Biochemist: A phenylalanine on a loop of Ureaplasma dihydrofolate reductase, our target, meets a cluster of aromatic rings from an 89-residue minibinder.

The target sequence is: MLKFIWCQTSNGGVAKDARLPWYVEEQHHHFLEQIKGQVVVYGQYLFNNFLENQVIEGVDNIMYSSTVQEPQDGSFQVTNQQRYILSLAENRDVYIIGGIKIFNIFIDLVEELVVYELKNFYHCDRYLNLDFKNFELISETEYNQFYLKTYRRVSK

The starting binder is: SLEMERLVERLKGEAEALGEELIALAREELGDTPKGDKVVDWVRTNVELFKKYLEENKDEYPQKELIEAARDFRRGLQIKAEQLIRRYQ

How do they fit together?

Structural biologist: That residue is the target's Phe121, and the rings are the binder's Phe50 and Tyr53 on helix 2 and Phe73 on helix 3. Helix 2 also meets target Ser10 and Asn11, while helix 3 runs from target His123 to Phe135. All structures and binding effects here are computed, and would take experiments to confirm.

Biochemist: Each round makes a swap in the parent sequence, the best binder so far. Can the L77I variant out-bind the starting one?

Structural biologist: No, it is predicted to tie. Leucine and isoleucine at this helix 3 position both only graze target Asn11, so the interface hardly changes. Leu77 stays.

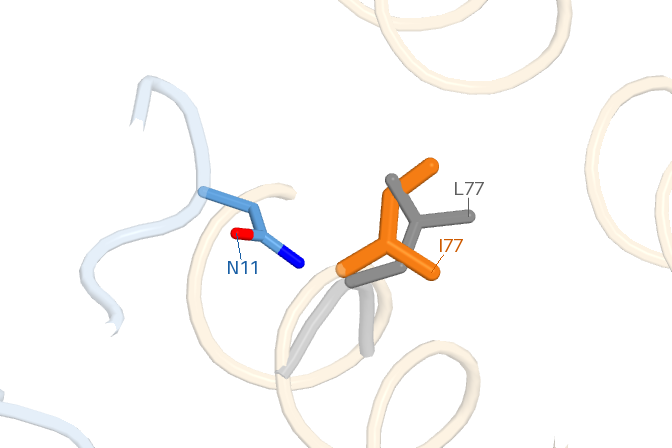
L77I near target Asn11, with the old side chain gray, the new one orange and the target blue. In every panel, a dashed line is a polar contact in that particular model; a bond that most other predictions lack is treated as absent in the text.

Biochemist: Does L49R disrupt the binder's association with the target?

Structural biologist: Yes, severely, in the prediction. Leu49 on helix 2 only brushes target Lys119 and Phe121, yet arginine leaves no reliable bound arrangement. A positive charge near that lysine may be responsible.

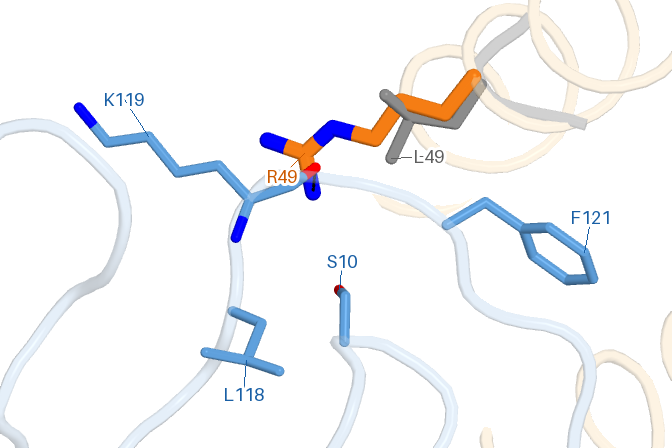
L49R with target Ser10, Leu118, Lys119 and Phe121.

Biochemist: What happens to binding when the binder carries A69M?

Structural biologist: Predicted binding improves. Ala69 on helix 3 rests against target His123, and methionine reaches Phe121 as well, its flexible, nonpolar chain plausibly suiting both rings. Elsewhere, binder Leu49 settles against target Phe121 and binder Arg86 gains a hydrogen bond to target Asn129, though binder Glu65 loses its bond to His123. A69M joins the parent sequence.

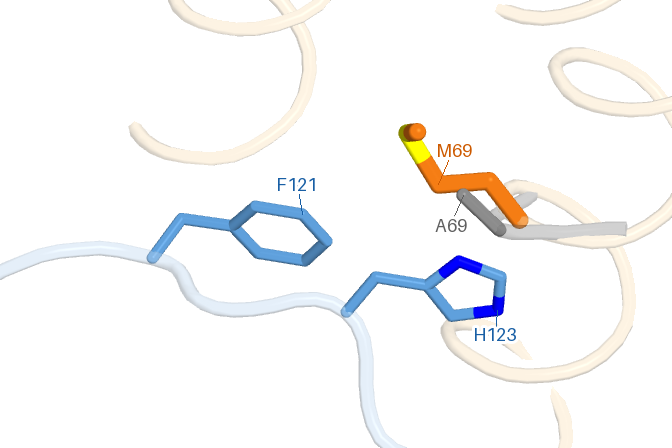
A69M with target Phe121 and His123.

Biochemist: Can K80R out-bind this new parent sequence?

Structural biologist: No, it is expected to fall short. Either side chain lies against target Asn11 from helix 3, but binder Arg86 loses its hydrogen bond to target Asn129. The charge is unchanged, so perhaps arginine's bulkier tip shifts the helix.

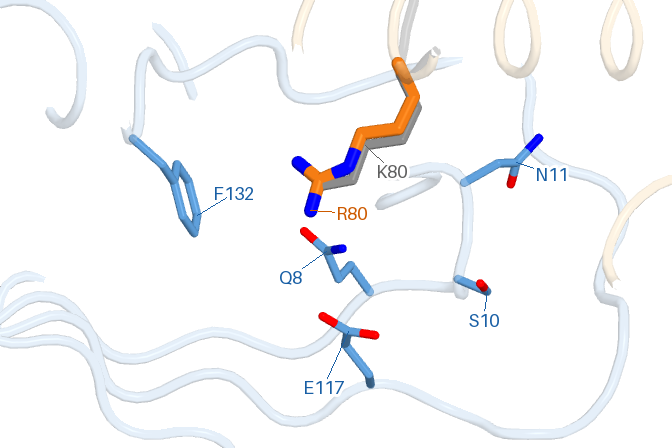
K80R with target Gln8, Ser10, Asn11, Glu117 and Phe132.

Biochemist: Does R86E disrupt association?

Structural biologist: Yes, modelled association weakens. Arg86 on helix 3 donates a hydrogen bond to target Asn129, whereas glutamate finds no lasting partner. Binder Gln83 picks up a bond to that asparagine, apparently without making up the loss.

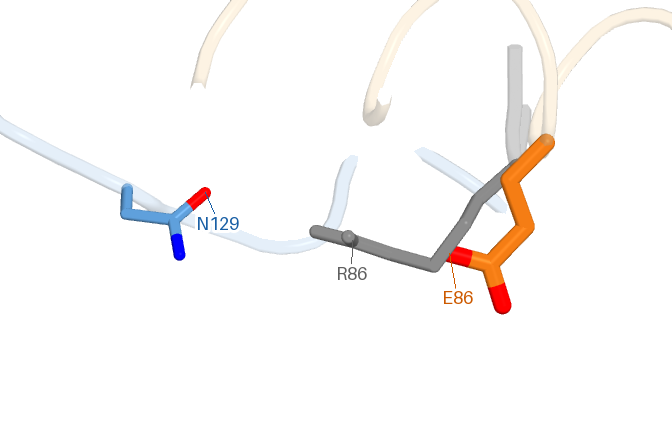
R86E with target Asn129.

Biochemist: What happens to binding with D72I?

Structural biologist: It deteriorates sharply in the prediction. Asp72 on helix 3 hydrogen-bonds to target His123, nestles against it and Asp125, and bonds through its own backbone to target Tyr127. Isoleucine gives no dependable complex, plausibly because a branched hydrocarbon cannot serve this polar patch.

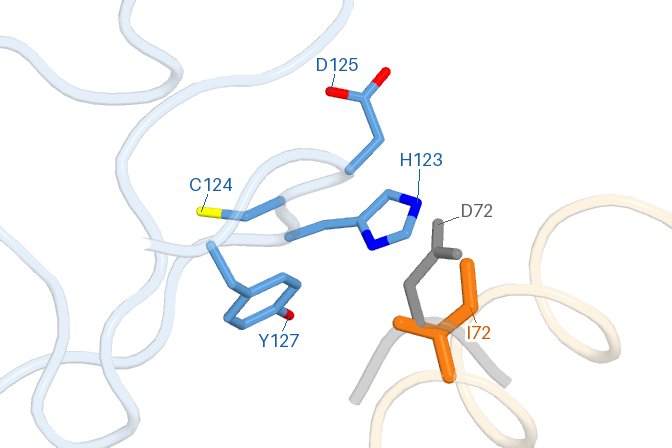
D72I with target His123, Cys124, Asp125 and Tyr127.

Biochemist: Can the F73A variant out-bind the parent sequence?

Structural biologist: No, its computed binding falls far short. Binder Phe73 leans on target Phe121, and with alanine the binder cannot be placed with confidence. A methyl group is probably too small to support that part of the interface.

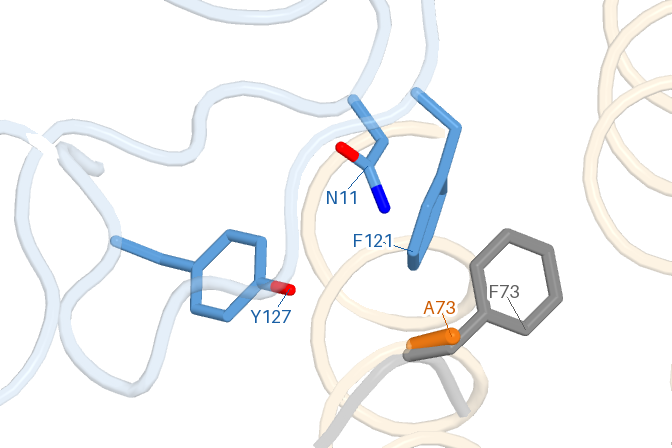
F73A with target Asn11, Phe121 and Tyr127.

Biochemist: Does K80Q disrupt association?

Structural biologist: Yes, it is predicted to. Glutamine keeps lysine's contact with target Asn11, adds Gly12 and hydrogen-bonds to the backbone of Leu128. However, binder Arg86 loses its bond to target Asn129, and binder Arg87 its bond to the target's Phe135 backbone. Those losses seem to outweigh the local gains.

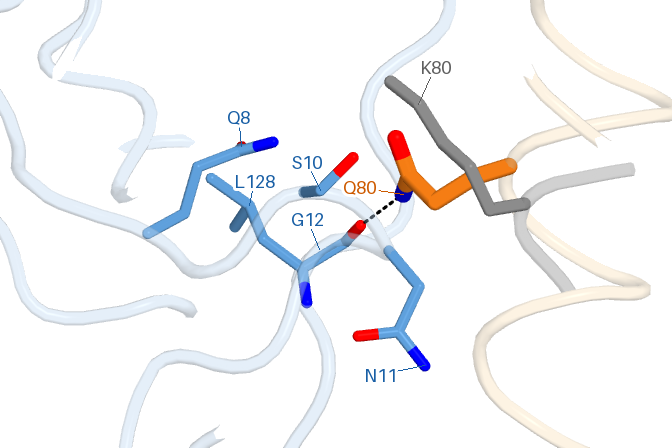
K80Q with target Gln8, Ser10, Asn11, Gly12 and Leu128.

Biochemist: And what happens with K80M?

Structural biologist: Modelled binding stays about level, so Lys80 remains. Methionine touches target Gly12 as well as Asn11, while binder Arg87 lets go of target Phe135 and Tyr151. A charge at position 80 therefore looks dispensable. Unlike arginine and glutamine, methionine spares the bond from binder Arg86 to target Asn129, which may explain the difference.

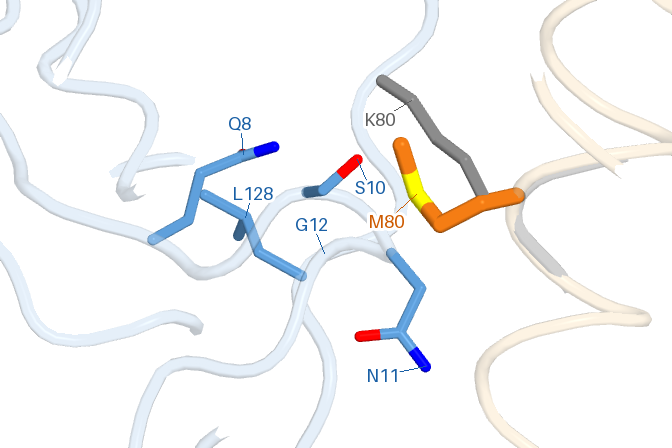
K80M with target Gln8, Ser10, Asn11, Gly12 and Leu128.

Biochemist: Can P34E out-bind the parent sequence?

Structural biologist: No, the prediction is a tie. Neither proline nor glutamate at this helix 2 position keeps in contact with the target, and Pro34 is retained.

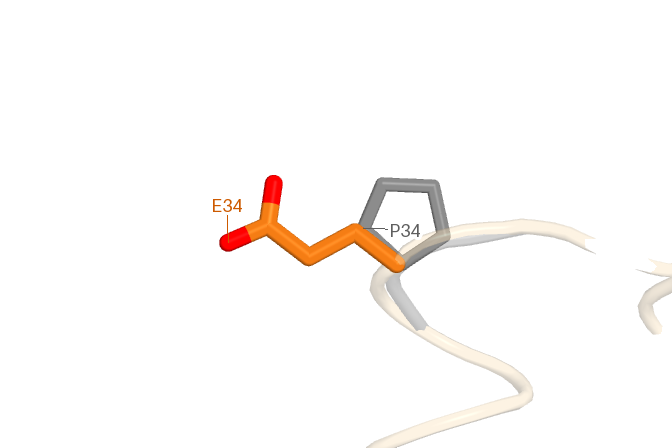
P34E, with no target residue close enough to be drawn.

Biochemist: Does R87Y disrupt association?

Structural biologist: No, predicted association is strongly promoted. Arg87 on helix 3 lies against target Phe132 and Tyr151 and hydrogen-bonds to the backbone of Phe135. Tyrosine keeps both aromatic neighbours and bonds to the target's Leu137 backbone instead. A rigid ring probably fits this aromatic patch better, while its hydroxyl still supplies a polar tip. R87Y is carried forward.

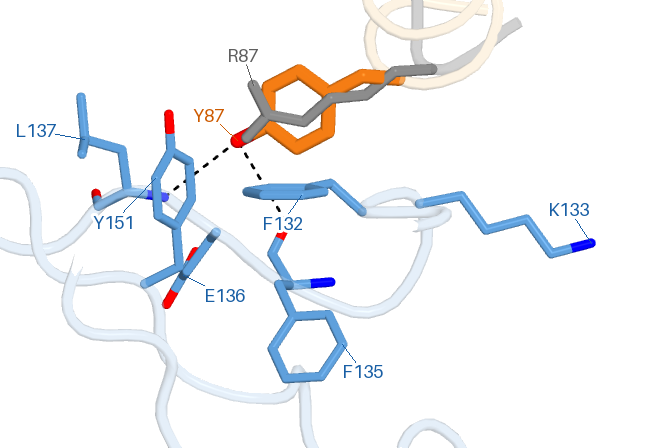
R87Y with target Phe132, Lys133, Phe135, Glu136, Leu137 and Tyr151.

Biochemist: What happens when the binder also carries W42N?

Structural biologist: Binding is expected to improve. Trp42 on helix 2 covers target Ser10 and Asn11 and hydrogen-bonds to the serine. Asparagine bonds to that serine's backbone, and binder Asn46 now fits against both loop residues, suggesting that less bulk lets the helix seat more closely. Some contacts go: binder Leu49 with target Phe121, binder Gln83 with target Phe132, and binder Tyr87's bond to target Leu137. W42N enters the parent sequence.

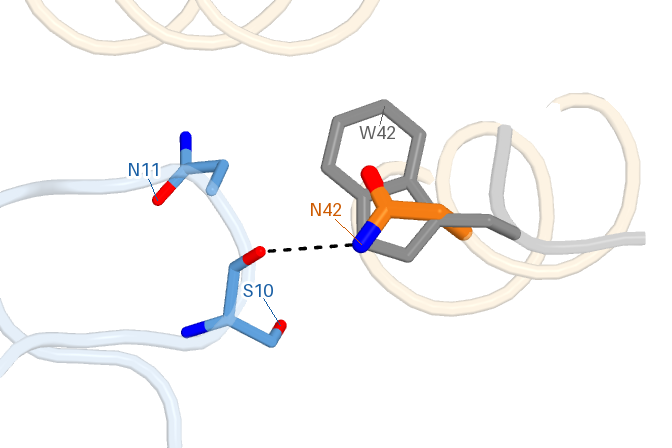
W42N with target Ser10 and Asn11.

Biochemist: Can L77F out-bind that version?

Structural biologist: No, it falls short in the prediction. Like leucine, phenylalanine merely skims target Asn11. Binder Asn42 even gains a bond to target Ser10, and binder Tyr87 regains target Leu137 and Tyr151, so the contacts do not explain the decline.

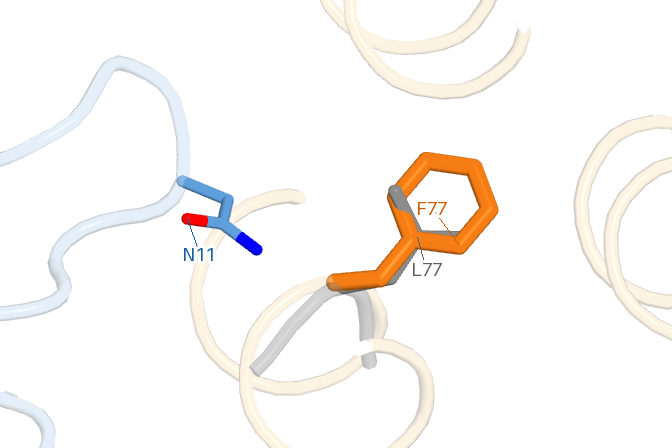
L77F with target Asn11.

Biochemist: Does Q83F disrupt association?

Structural biologist: Yes, computed association is much weaker. Gln83 on helix 3 hydrogen-bonds to the backbone of target Leu130. Phenylalanine presses against Leu130 and Phe132 but cannot make that bond, and binder Arg86 loses its link to target Asn129. Extra nonpolar contact seems a poor trade for those bonds.

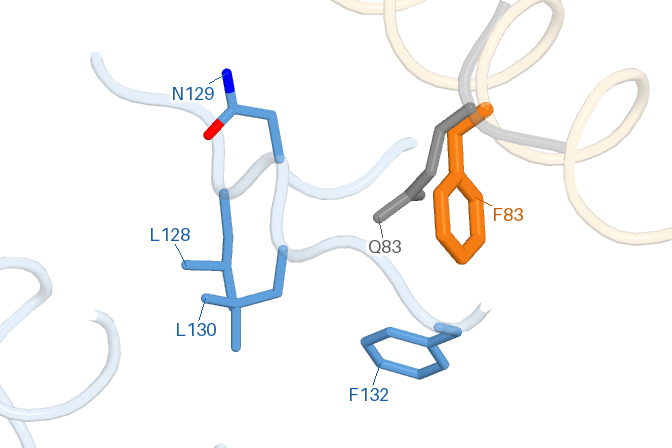
Q83F with target Leu128, Asn129, Leu130 and Phe132.

Biochemist: What happens to binding with F73N?

Structural biologist: It is predicted to stay level, and Phe73 is kept. Asparagine still rests against target Phe121. Given alanine's result in an earlier parent sequence, this position may need some size more than it needs a ring.

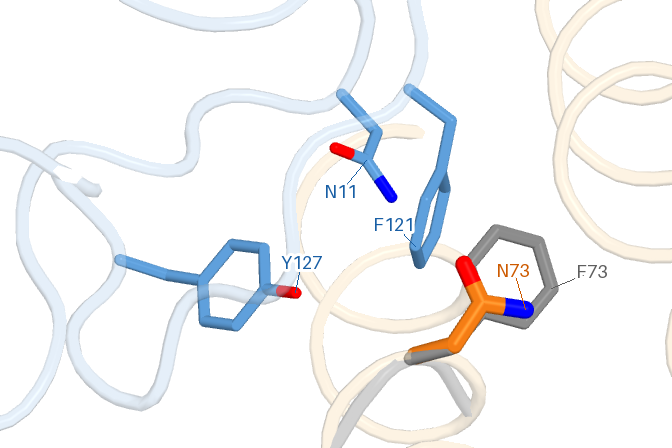
F73N with target Asn11, Phe121 and Tyr127.

Biochemist: Can the N46Y variant out-bind the parent sequence?

Structural biologist: No, it is modelled as falling far short. Asn46 on helix 2 hydrogen-bonds to target Ser10 and sits against Ser10 and Asn11. Tyrosine moves the bond to Asn11 and extends to target Phe121, but binder Asn42 and Tyr87 lose their bonds to the target backbone at Ser10 and Phe135. The large ring may push the binder out of register.

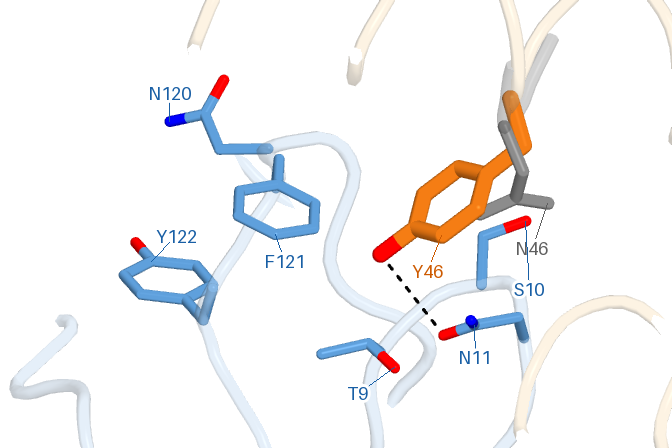
N46Y with target Thr9, Ser10, Asn11, Asn120, Phe121 and Tyr122.

Biochemist: Does D72P disrupt association?

Structural biologist: Yes, the predicted loss is large. Proline touches target Asp125 and Tyr127 but forfeits aspartate's hydrogen bonds to His123 and Tyr127. Binder Arg86 and Tyr87 also lose their bonds to target Asn129 and Phe135, despite some gains elsewhere. Like isoleucine, proline has no polar side chain to offer the histidine, and it may also bend helix 3.

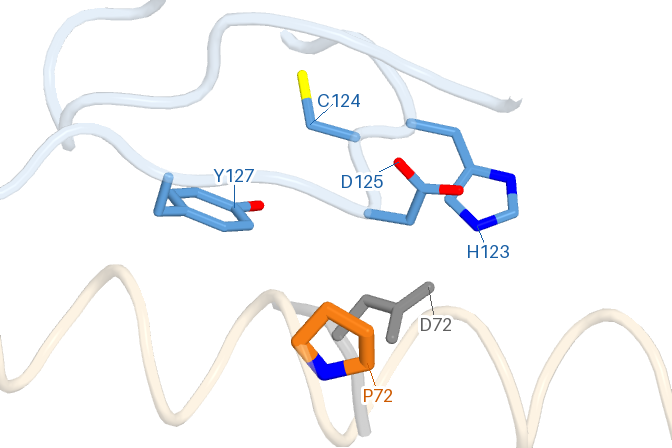
D72P with target His123, Cys124, Asp125 and Tyr127.

Biochemist: What happens when the binder carries L77G?

Structural biologist: Computed binding stays about level, so Leu77 remains. Glycine, like leucine, hardly meets target Asn11. Binder Phe73 does slip off target Phe121 at no evident cost, so that contact alone may not explain the F73A result.

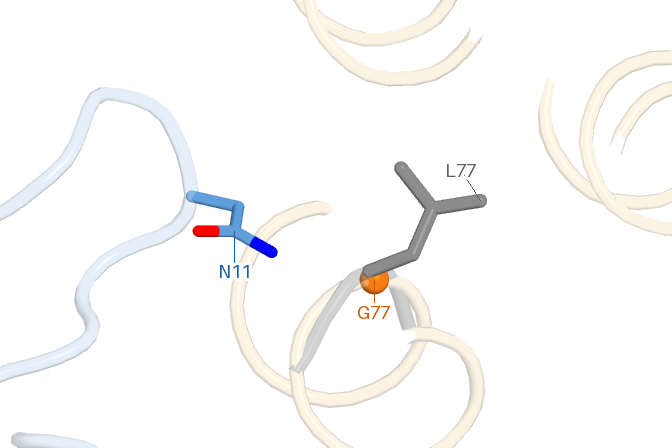
L77G with target Asn11.

Biochemist: Which design comes out best overall?

Structural biologist: The one with W42N+A69M+R87Y. It is predicted to bind far better than the start, and its interface is modelled with confidence.

Its sequence is: SLEMERLVERLKGEAEALGEELIALAREELGDTPKGDKVVDNVRTNVELFKKYLEENKDEYPQKELIEMARDFRRGLQIKAEQLIRYYQ

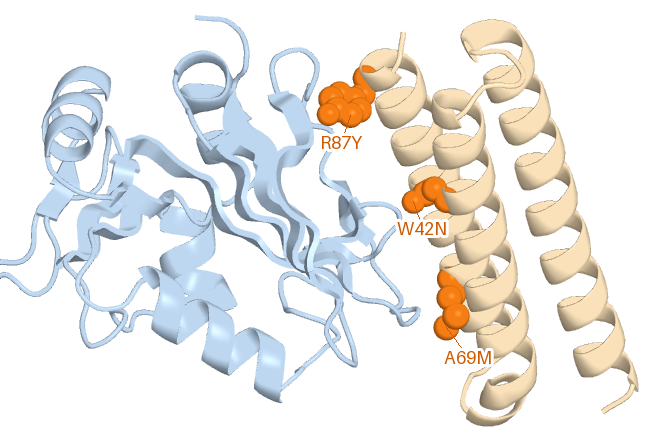
The whole final complex, with the target pale blue, the binder pale orange and the W42N+A69M+R87Y side chains as orange spheres.

Biochemist: So what does this target want from a binder?

Structural biologist: The predictions favor packing at the target's aromatic patches and hydrogen bonds at its polar ones. Binder position 87 does best with tyrosine, whose ring meets target Phe132 and whose hydroxyl can reach the nearby backbone. A long, nonpolar Met69 spans target Phe121 and His123, alongside binder Phe50, Tyr53 and either phenylalanine or asparagine at 73.

For the polar contacts, they favor compact asparagines at binder positions 42 and 46 against the target's Ser10 loop, Asp72 for target His123, Gln83 for the target's Leu130 backbone, and Arg86 for target Asn129. Binder position 80 accepts lysine or methionine, while 34 and 77 show no gain from the swaps tried.

They disfavor bulky rings at binder positions 42, 46, 77 and 83, arginine at 49, isoleucine or proline at 72, alanine at 73, arginine or glutamine at 80, and glutamate at 86. An added contact has to be weighed against the hydrogen bonds it displaces along the rest of the interface.